Engineer: An arginine juts from a helix of our target, tRNA-specific adenosine deaminase, and meets a histidine, a tyrosine and a glutamate of the starting minibinder.

The target is: MTSIKNNHEKWMKAAFREAEKAFEQDEVPIGAVVVKNGIIIGRGYNQCESLNDPTAHAEIIAITSAANTIKNWRLKDCQLYVTKEPCPMCAGALVNARINMVVFGMYDEKEGCCGSLYQLCRDNRFKHQLTVKGGIMEDPCTLIIHEFFKKQRKKD

The starting binder is: MLETAQVGDKHILVLLSEDFGVLLVFVYFENKGEFFYVIYDLKKPSERASRKIYRRMFEEVKEAAKKIKDAEKMERAVDELFRRIDAEQ

Predicted structure:
Amino acid sequence: MTSIKNNHEKWMKAAFREAEKAFEQDEVPIGAVVVKNGIIIGRGYNQCESLNDPTAHAEIIAITSAANTIKNWRLKDCQLYVTKEPCPMCAGALVNARINMVVFGMYDEKEGCCGSLYQLCRDNRFKHQLTVKGGIMEDPCTLIIHEFFKKQRKKD
Amino acid sequence: MLETAQVGDKHILVLLSEDFGVLLVFVYFENKGEFFYVIYDLKKPSERASRKIYRRMFEEVKEAAKKIKDAEKMERAVDELFRRIDAEQ
Repeated sequence: MTSIKNNHEKWMKAAFREAEKAFEQDEVPIGAVVVKNGIIIGRGYNQCESLNDPTAHAEIIAITSAANTIKNWRLKDCQLYVTKEPCPMCAGALVNARINMVVFGMYDEKEGCCGSLYQLCRDNRFKHQLTVKGGIMEDPCTLIIHEFFKKQRKKD
Repeated sequence: MLETAQVGDKHILVLLSEDFGVLLVFVYFENKGEFFYVIYDLKKPSERASRKIYRRMFEEVKEAAKKIKDAEKMERAVDELFRRIDAEQ
């Protein structure tokens, strides 16, 4: 008998710690980790503002970090944990990287492409499909995003 | 409202969402890679009461983190702190 729910929360909590780093840098607080064989091999948090890079999303940074760690752009048998549902760019990157599973916290009804607007990760027309699970640590992931944008509105 | 602190090997986040009426406490034990979070429903419509709970929880969780190294003991201490502080408001 095994519990899968607790394993996902372990890694999502690590992604949440990365999101907190983004919040501390006045970035949209999204964090991600890549896990292989029970070890975090890549980490990332949103850095679009600090790097002046529209592609510097938590997922992209974590994927690049993981690829460098294992010296392979194919992230076979890896799982990506991210605090917010991947956008179209990041969902495509997961497929391209051959990642086996994505787990996310908060759903993104506006731009989410892992089940909300589109489901790019399970589309049979692509060369690769992966397992998708949302809603892990959904409340903390939603709360930190909400507080960030509330903080930003007060600055305007 | 969100505040963080580093106490030894522990990273602490306390977040008050006035819009959702909840308090989040997140504690990460960096040396052990252990952590917990808890979300409290404040059931206090007053902003003054909610903000007092938020500020006191942040300070008292920091003080508890100086003394408690075990994650399970720390989680129980946070629950006890919340119950006491909430009851006082």

Analyst: That is target R17. The binder's sheet lies across its helix and a second one bearing target P140 and L143. All structures and binding effects here are computed rather than measured, so they may be mistaken.

Engineer: How do the binder mutations Y28→Q and G33→D together affect the bound state?

Analyst: It is predicted to be greatly stabilised. Y28 rests against target R17, whereas Q28 lies against target K13. G33 has no steady partner, but D33 forms salt bridges from its loop to target K10 and K13. Charge pairing plausibly helps, though this variant cannot separate the mutations. It becomes the incumbent, the design to build on.

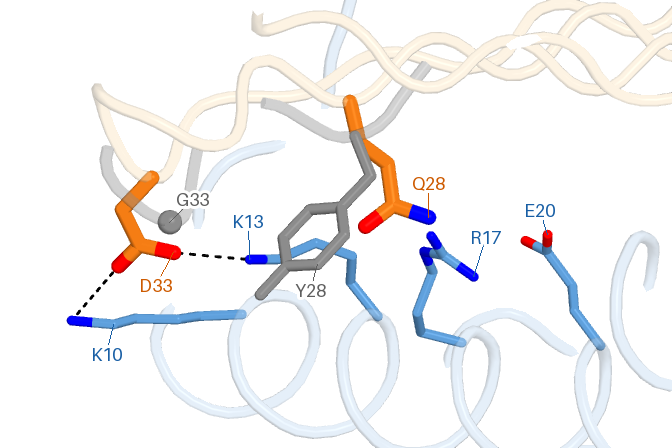
Y28→Q and G33→D, with old side chains gray, new ones orange, and target K10, K13, R17 and E20 blue. Dashes in these pictures mark polar contacts in a single prediction; the text follows the consensus of the predictions, so the two can differ.

Engineer: Does D19→P make this a weaker binder?

Analyst: Yes, weaker in the prediction. Proline still touches target K150 but loses this loop position's salt bridge to it, the likely cost. D19 stays.

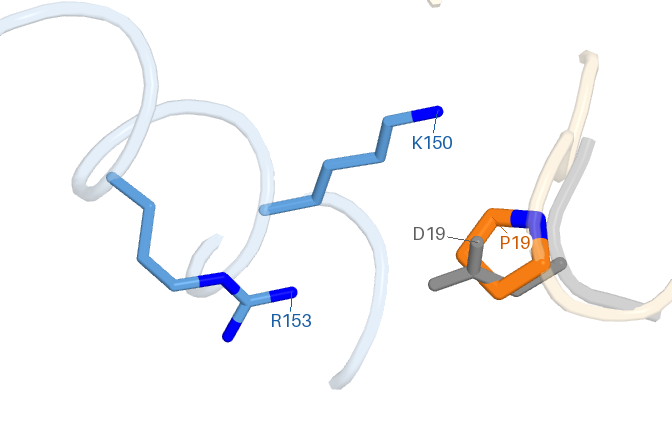
D19→P with target K150 and R153.

Engineer: Quick sanity check on R51→Q: gain, loss, or wash?

Analyst: A predicted wash. Glutamine removes a positive charge on the binder's first helix near target K154, but that repulsion apparently matters little. The incumbent stands.

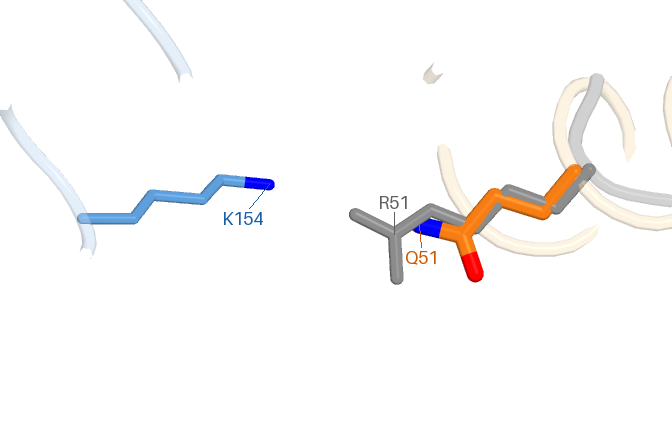
R51→Q with target K154.

Engineer: Assess whether S17→F damages binding.

Analyst: It does; predicted binding suffers badly. This second-strand serine only grazes target L143 and E147. A bulky ring may not fit there, but the variant cannot be placed reliably on the target, so that is a guess.

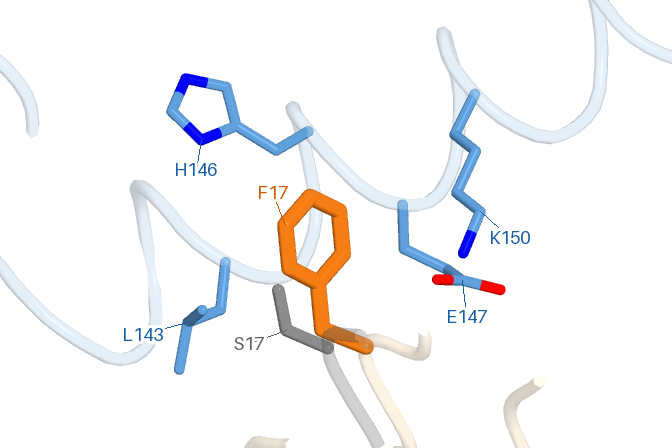
S17→F with target L143, H146, E147 and K150.

Engineer: How would you characterise the impact of F35→Y?

Analyst: The modelled complex is destabilised. On the fourth strand, either ring lies against target E9 and K13, and tyrosine adds a hydrogen bond to E9. However, binder H11 loses its hydrogen bond to target R17, and binder Y37 leaves target M137, which may outweigh the gain.

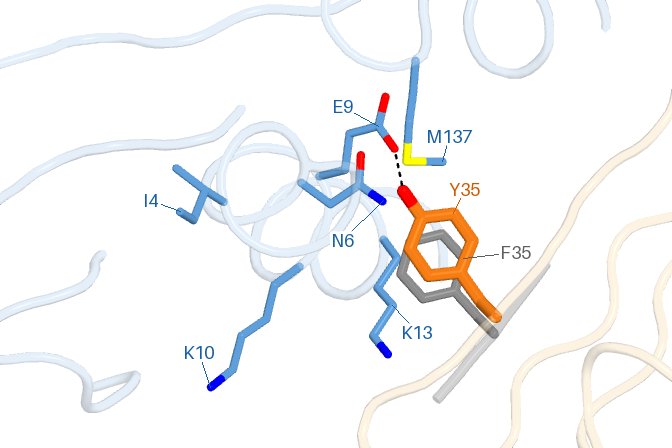
F35→Y with target E9, K10, K13 and M137.

Engineer: Do T4→Q and H11→D together weaken binding?

Analyst: Yes, it is expected to be far weaker. On the first strand, Q4 hydrogen-bonds to target E20 and E24, which threonine hardly reaches. On the second, D11 replaces histidine's hydrogen bonds to target R17 and E20 with a salt bridge to R17. Aspartate may be repelled by E20, but neither mutation can be blamed alone.

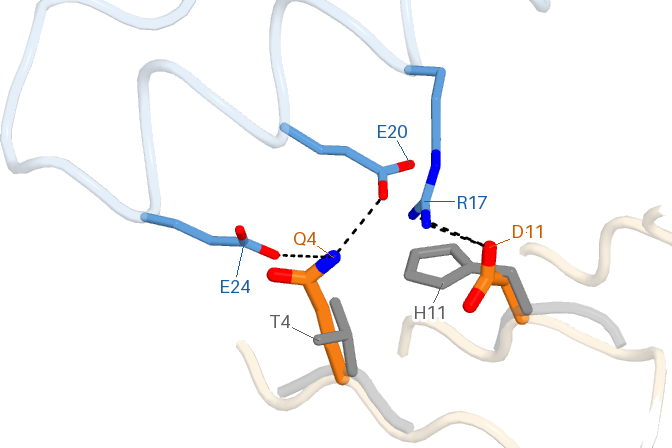
T4→Q and H11→D with target R17, E20 and E24.

Engineer: Is L2→I a gain, a loss, or a wash?

Analyst: A predicted gain. Both side chains reach from the first strand to target F23 and I144, so the local contacts don't explain it. Isoleucine's branching suits strands and may settle the sheet: among other shifts, binder F26 now touches target R17, and binder Q28 hydrogen-bonds to it. This variant becomes the incumbent.

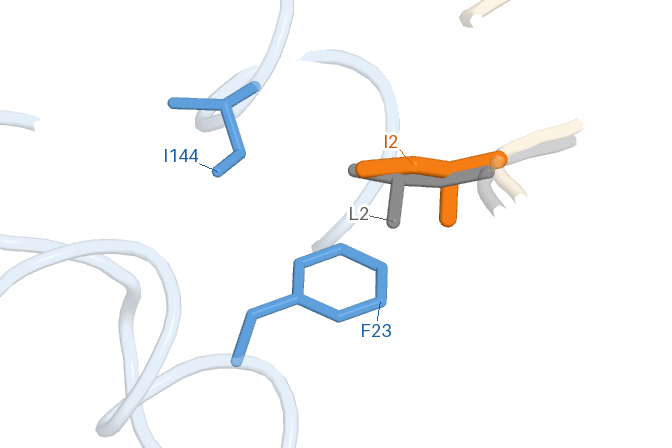
L2→I with target F23 and I144.

Engineer: Assess whether I39→T harms binding.

Analyst: It doesn't; computed binding is stable. This fourth-strand isoleucine leans on target D139, while threonine only brushes target D139 and L143. A hydrophobic contact with a charged residue is probably worth little. The incumbent stays.

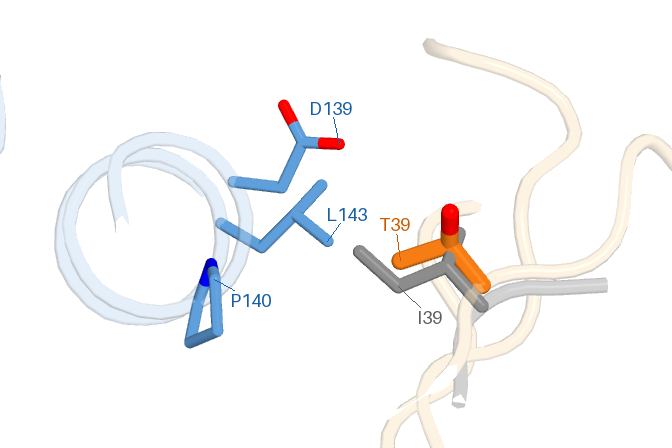
I39→T with target D139, P140 and L143.

Engineer: What does F26→Q do to the bound state?

Analyst: It is predicted to destabilise it. From the third strand, the ring spans target K13, F16 and R17; glutamine retains only F16. A broad nonpolar face seems better suited to covering the carbon stems of lysine and arginine.

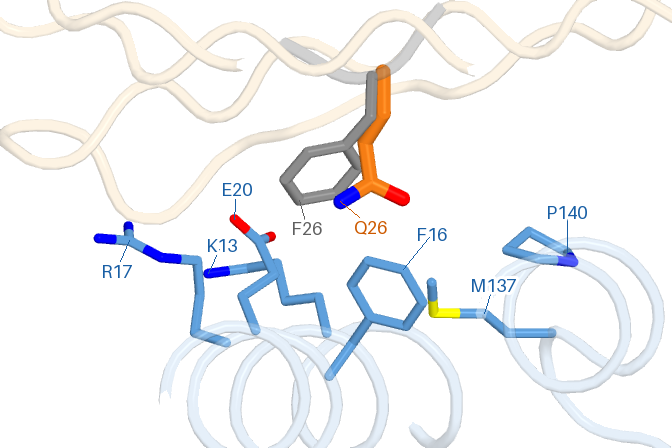
F26→Q with target K13, F16, R17 and their neighbours.

Engineer: Does T4→N make the binder weaker?

Analyst: No, predicted binding is essentially unchanged, and T4 stays. Asparagine turns glancing contacts with target E20 and E24 into hydrogen bonds, which may merely replace bonds to water. That casts suspicion on H11→D in the earlier pair, although asparagine is not glutamine.

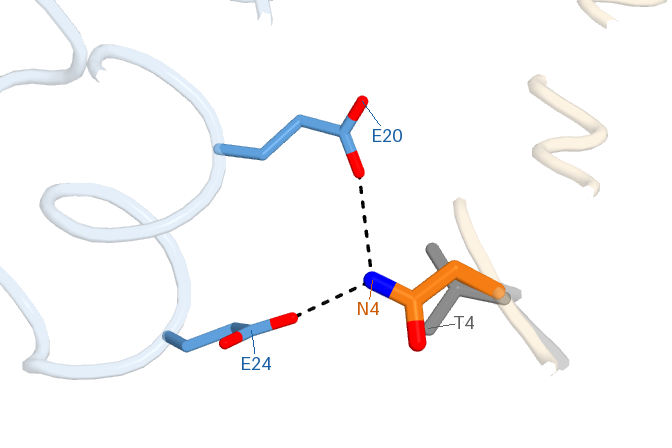
T4→N with target E20 and E24.

Engineer: Quick check on E34→P: gain, loss, or wash?

Analyst: A computed loss. Neither residue steadily contacts the target, though binder Q28 loses its packing against target R17. The contacts explain little; proline may constrain the loop carrying binder D33.

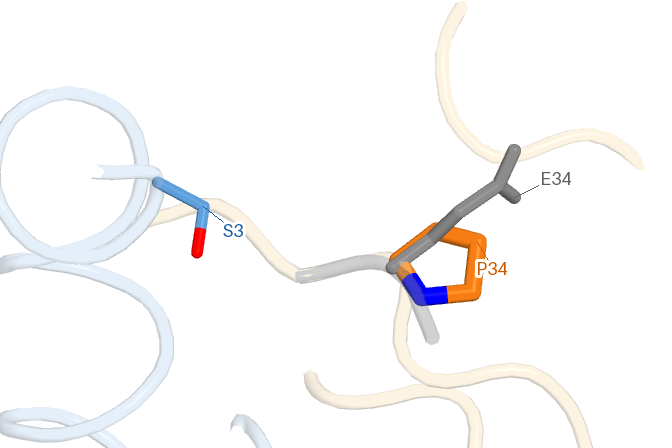
E34→P with target S3.

Engineer: Does D33→G damage binding?

Analyst: It does; modelled binding suffers greatly. Glycine gives up the salt bridges to target K10 and K13, and binder Q28 loses its hydrogen bond to target R17. This reversal isolates D33 as important to the incumbent, probably through its charge.

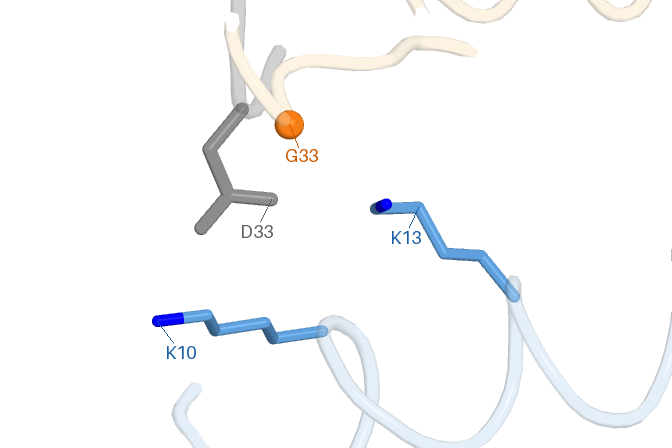
D33→G with target K10 and K13.

Engineer: How would you characterise the effect of L24→I?

Analyst: The predicted bound state is strongly destabilised. This third-strand leucine covers target P140 and L143; isoleucine holds only L143. Binder V22 also leaves target L143, and binder F26 leaves target K13 and R17. Branching nearer the backbone seems to disturb the surrounding fit.

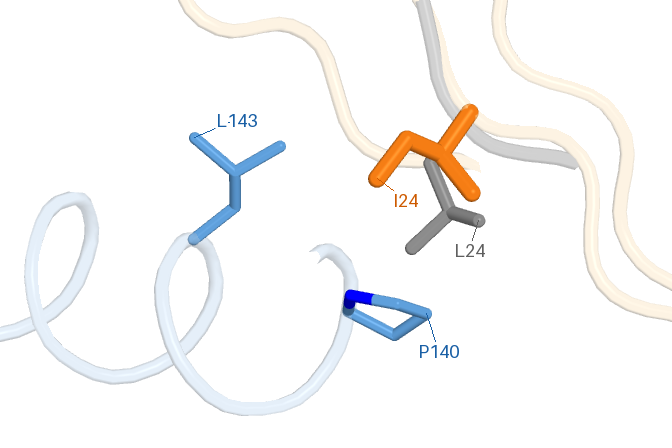
L24→I with target P140 and L143.

Engineer: Is the binder weaker with K67→R?

Analyst: No, binding is expected to be about the same. Neither residue at this first-helix position steadily touches the target. K67 stays.

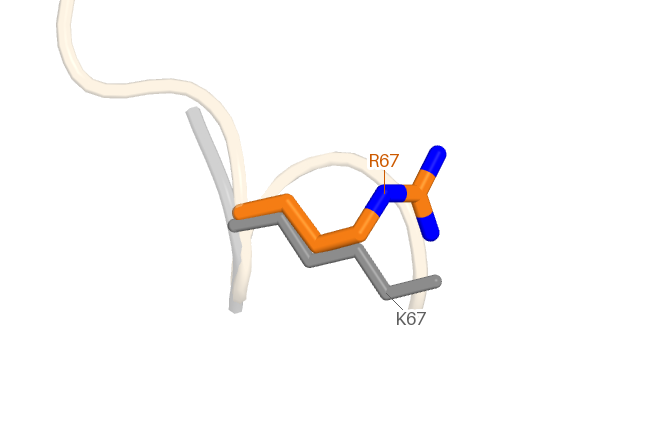
K67→R, with no target residue close enough to draw.

Engineer: L24→A with E30→A: gain, loss, or wash?

Analyst: A large predicted loss. A24 loses target P140 and scarcely reaches target L143, while A30 gives up a loop salt bridge to target R17. Binder F26 again leaves target K13 and R17. Position 24's sensitivity makes it a suspect, but each mutation's share is unknown.

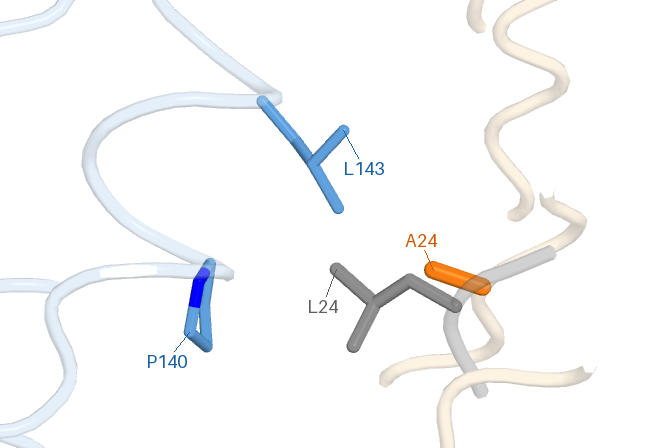
L24→A with target P140 and L143.

Engineer: Assess whether E72→S damages binding.

Analyst: It doesn't; predicted binding holds steady. Neither side chain, on the binder's second helix, has a lasting target contact. The incumbent stands.

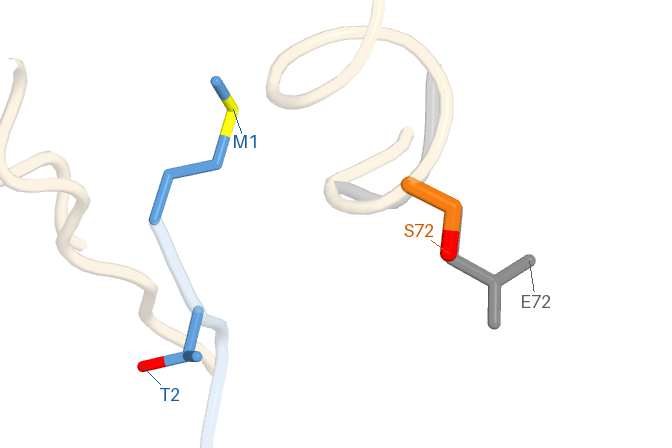
E72→S with target M1 and T2.

Engineer: What is the impact of M1→Q with F20→L on the bound state?

Analyst: It is destabilised in the prediction. Q1 keeps the backbone hydrogen bond to target E147. In the loop, F20 touches target L143 and H146, but L20 keeps only H146. Binder E18 also loses its salt bridge to target K150. Removing the ring is a plausible cause, though it isn't isolated.

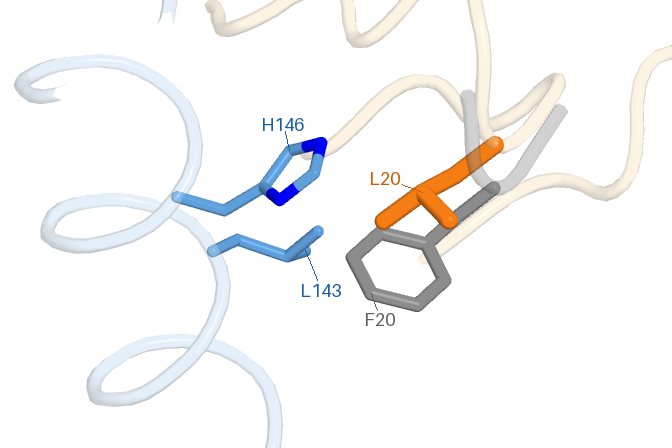
F20→L with target L143 and H146.

Engineer: Does E72→Q weaken the binder?

Analyst: No, computed binding is about the same. Like glutamate and serine, glutamine finds no steady target partner, so charge here seems unimportant. E72 stays.

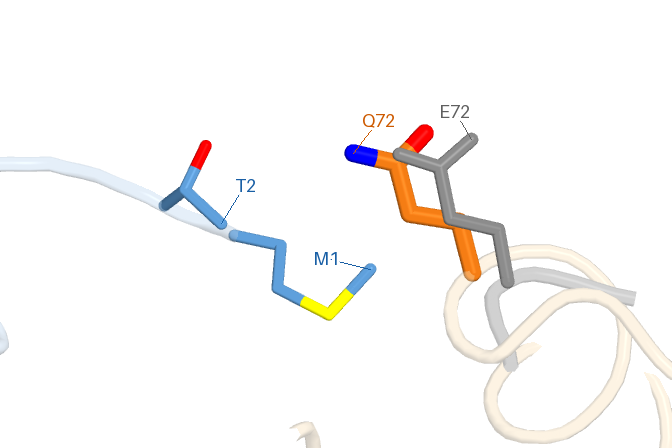
E72→Q with target M1 and T2.

Engineer: Which design is best overall?

Analyst: The incumbent carrying L2→I, Y28→Q and G33→D, with a confidently modelled interface and far better predicted binding than the start. Its sequence is: MIETAQVGDKHILVLLSEDFGVLLVFVQFENKDEFFYVIYDLKKPSERASRKIYRRMFEEVKEAAKKIKDAEKMERAVDELFRRIDAEQ

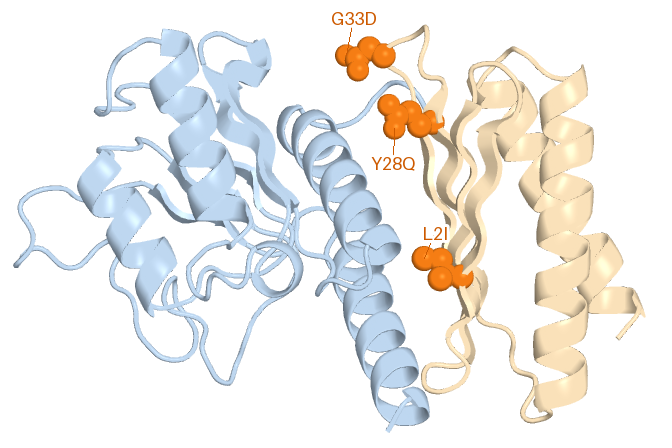
The final complex, with the target pale blue, the binder pale orange, and side chains that differ from the start as orange spheres.

Engineer: What does this target want from a binder?

Analyst: The predictions favour a closely fitted hydrophobic sheet edged with acidic loops. On the binder's sheet, that means leucine at 24 against target P140 and L143, isoleucine at 2 against target F23 and I144, and phenylalanines at 26 and 35 around target K13. In the loops, it means aspartate at 33 for target K10 and K13, and at 19 for target K150. Binder H11, F20, Q28 and E30 look worth keeping, though they change only in pairs.

The predictions disfavour a bulky ring at binder position 17, proline at 19 or 34, and reshaping position 24. Extra hydrogen bonds at 4 or 35 bring no predicted benefit, while the substitutions at 39, 51, 67 and 72 make little difference.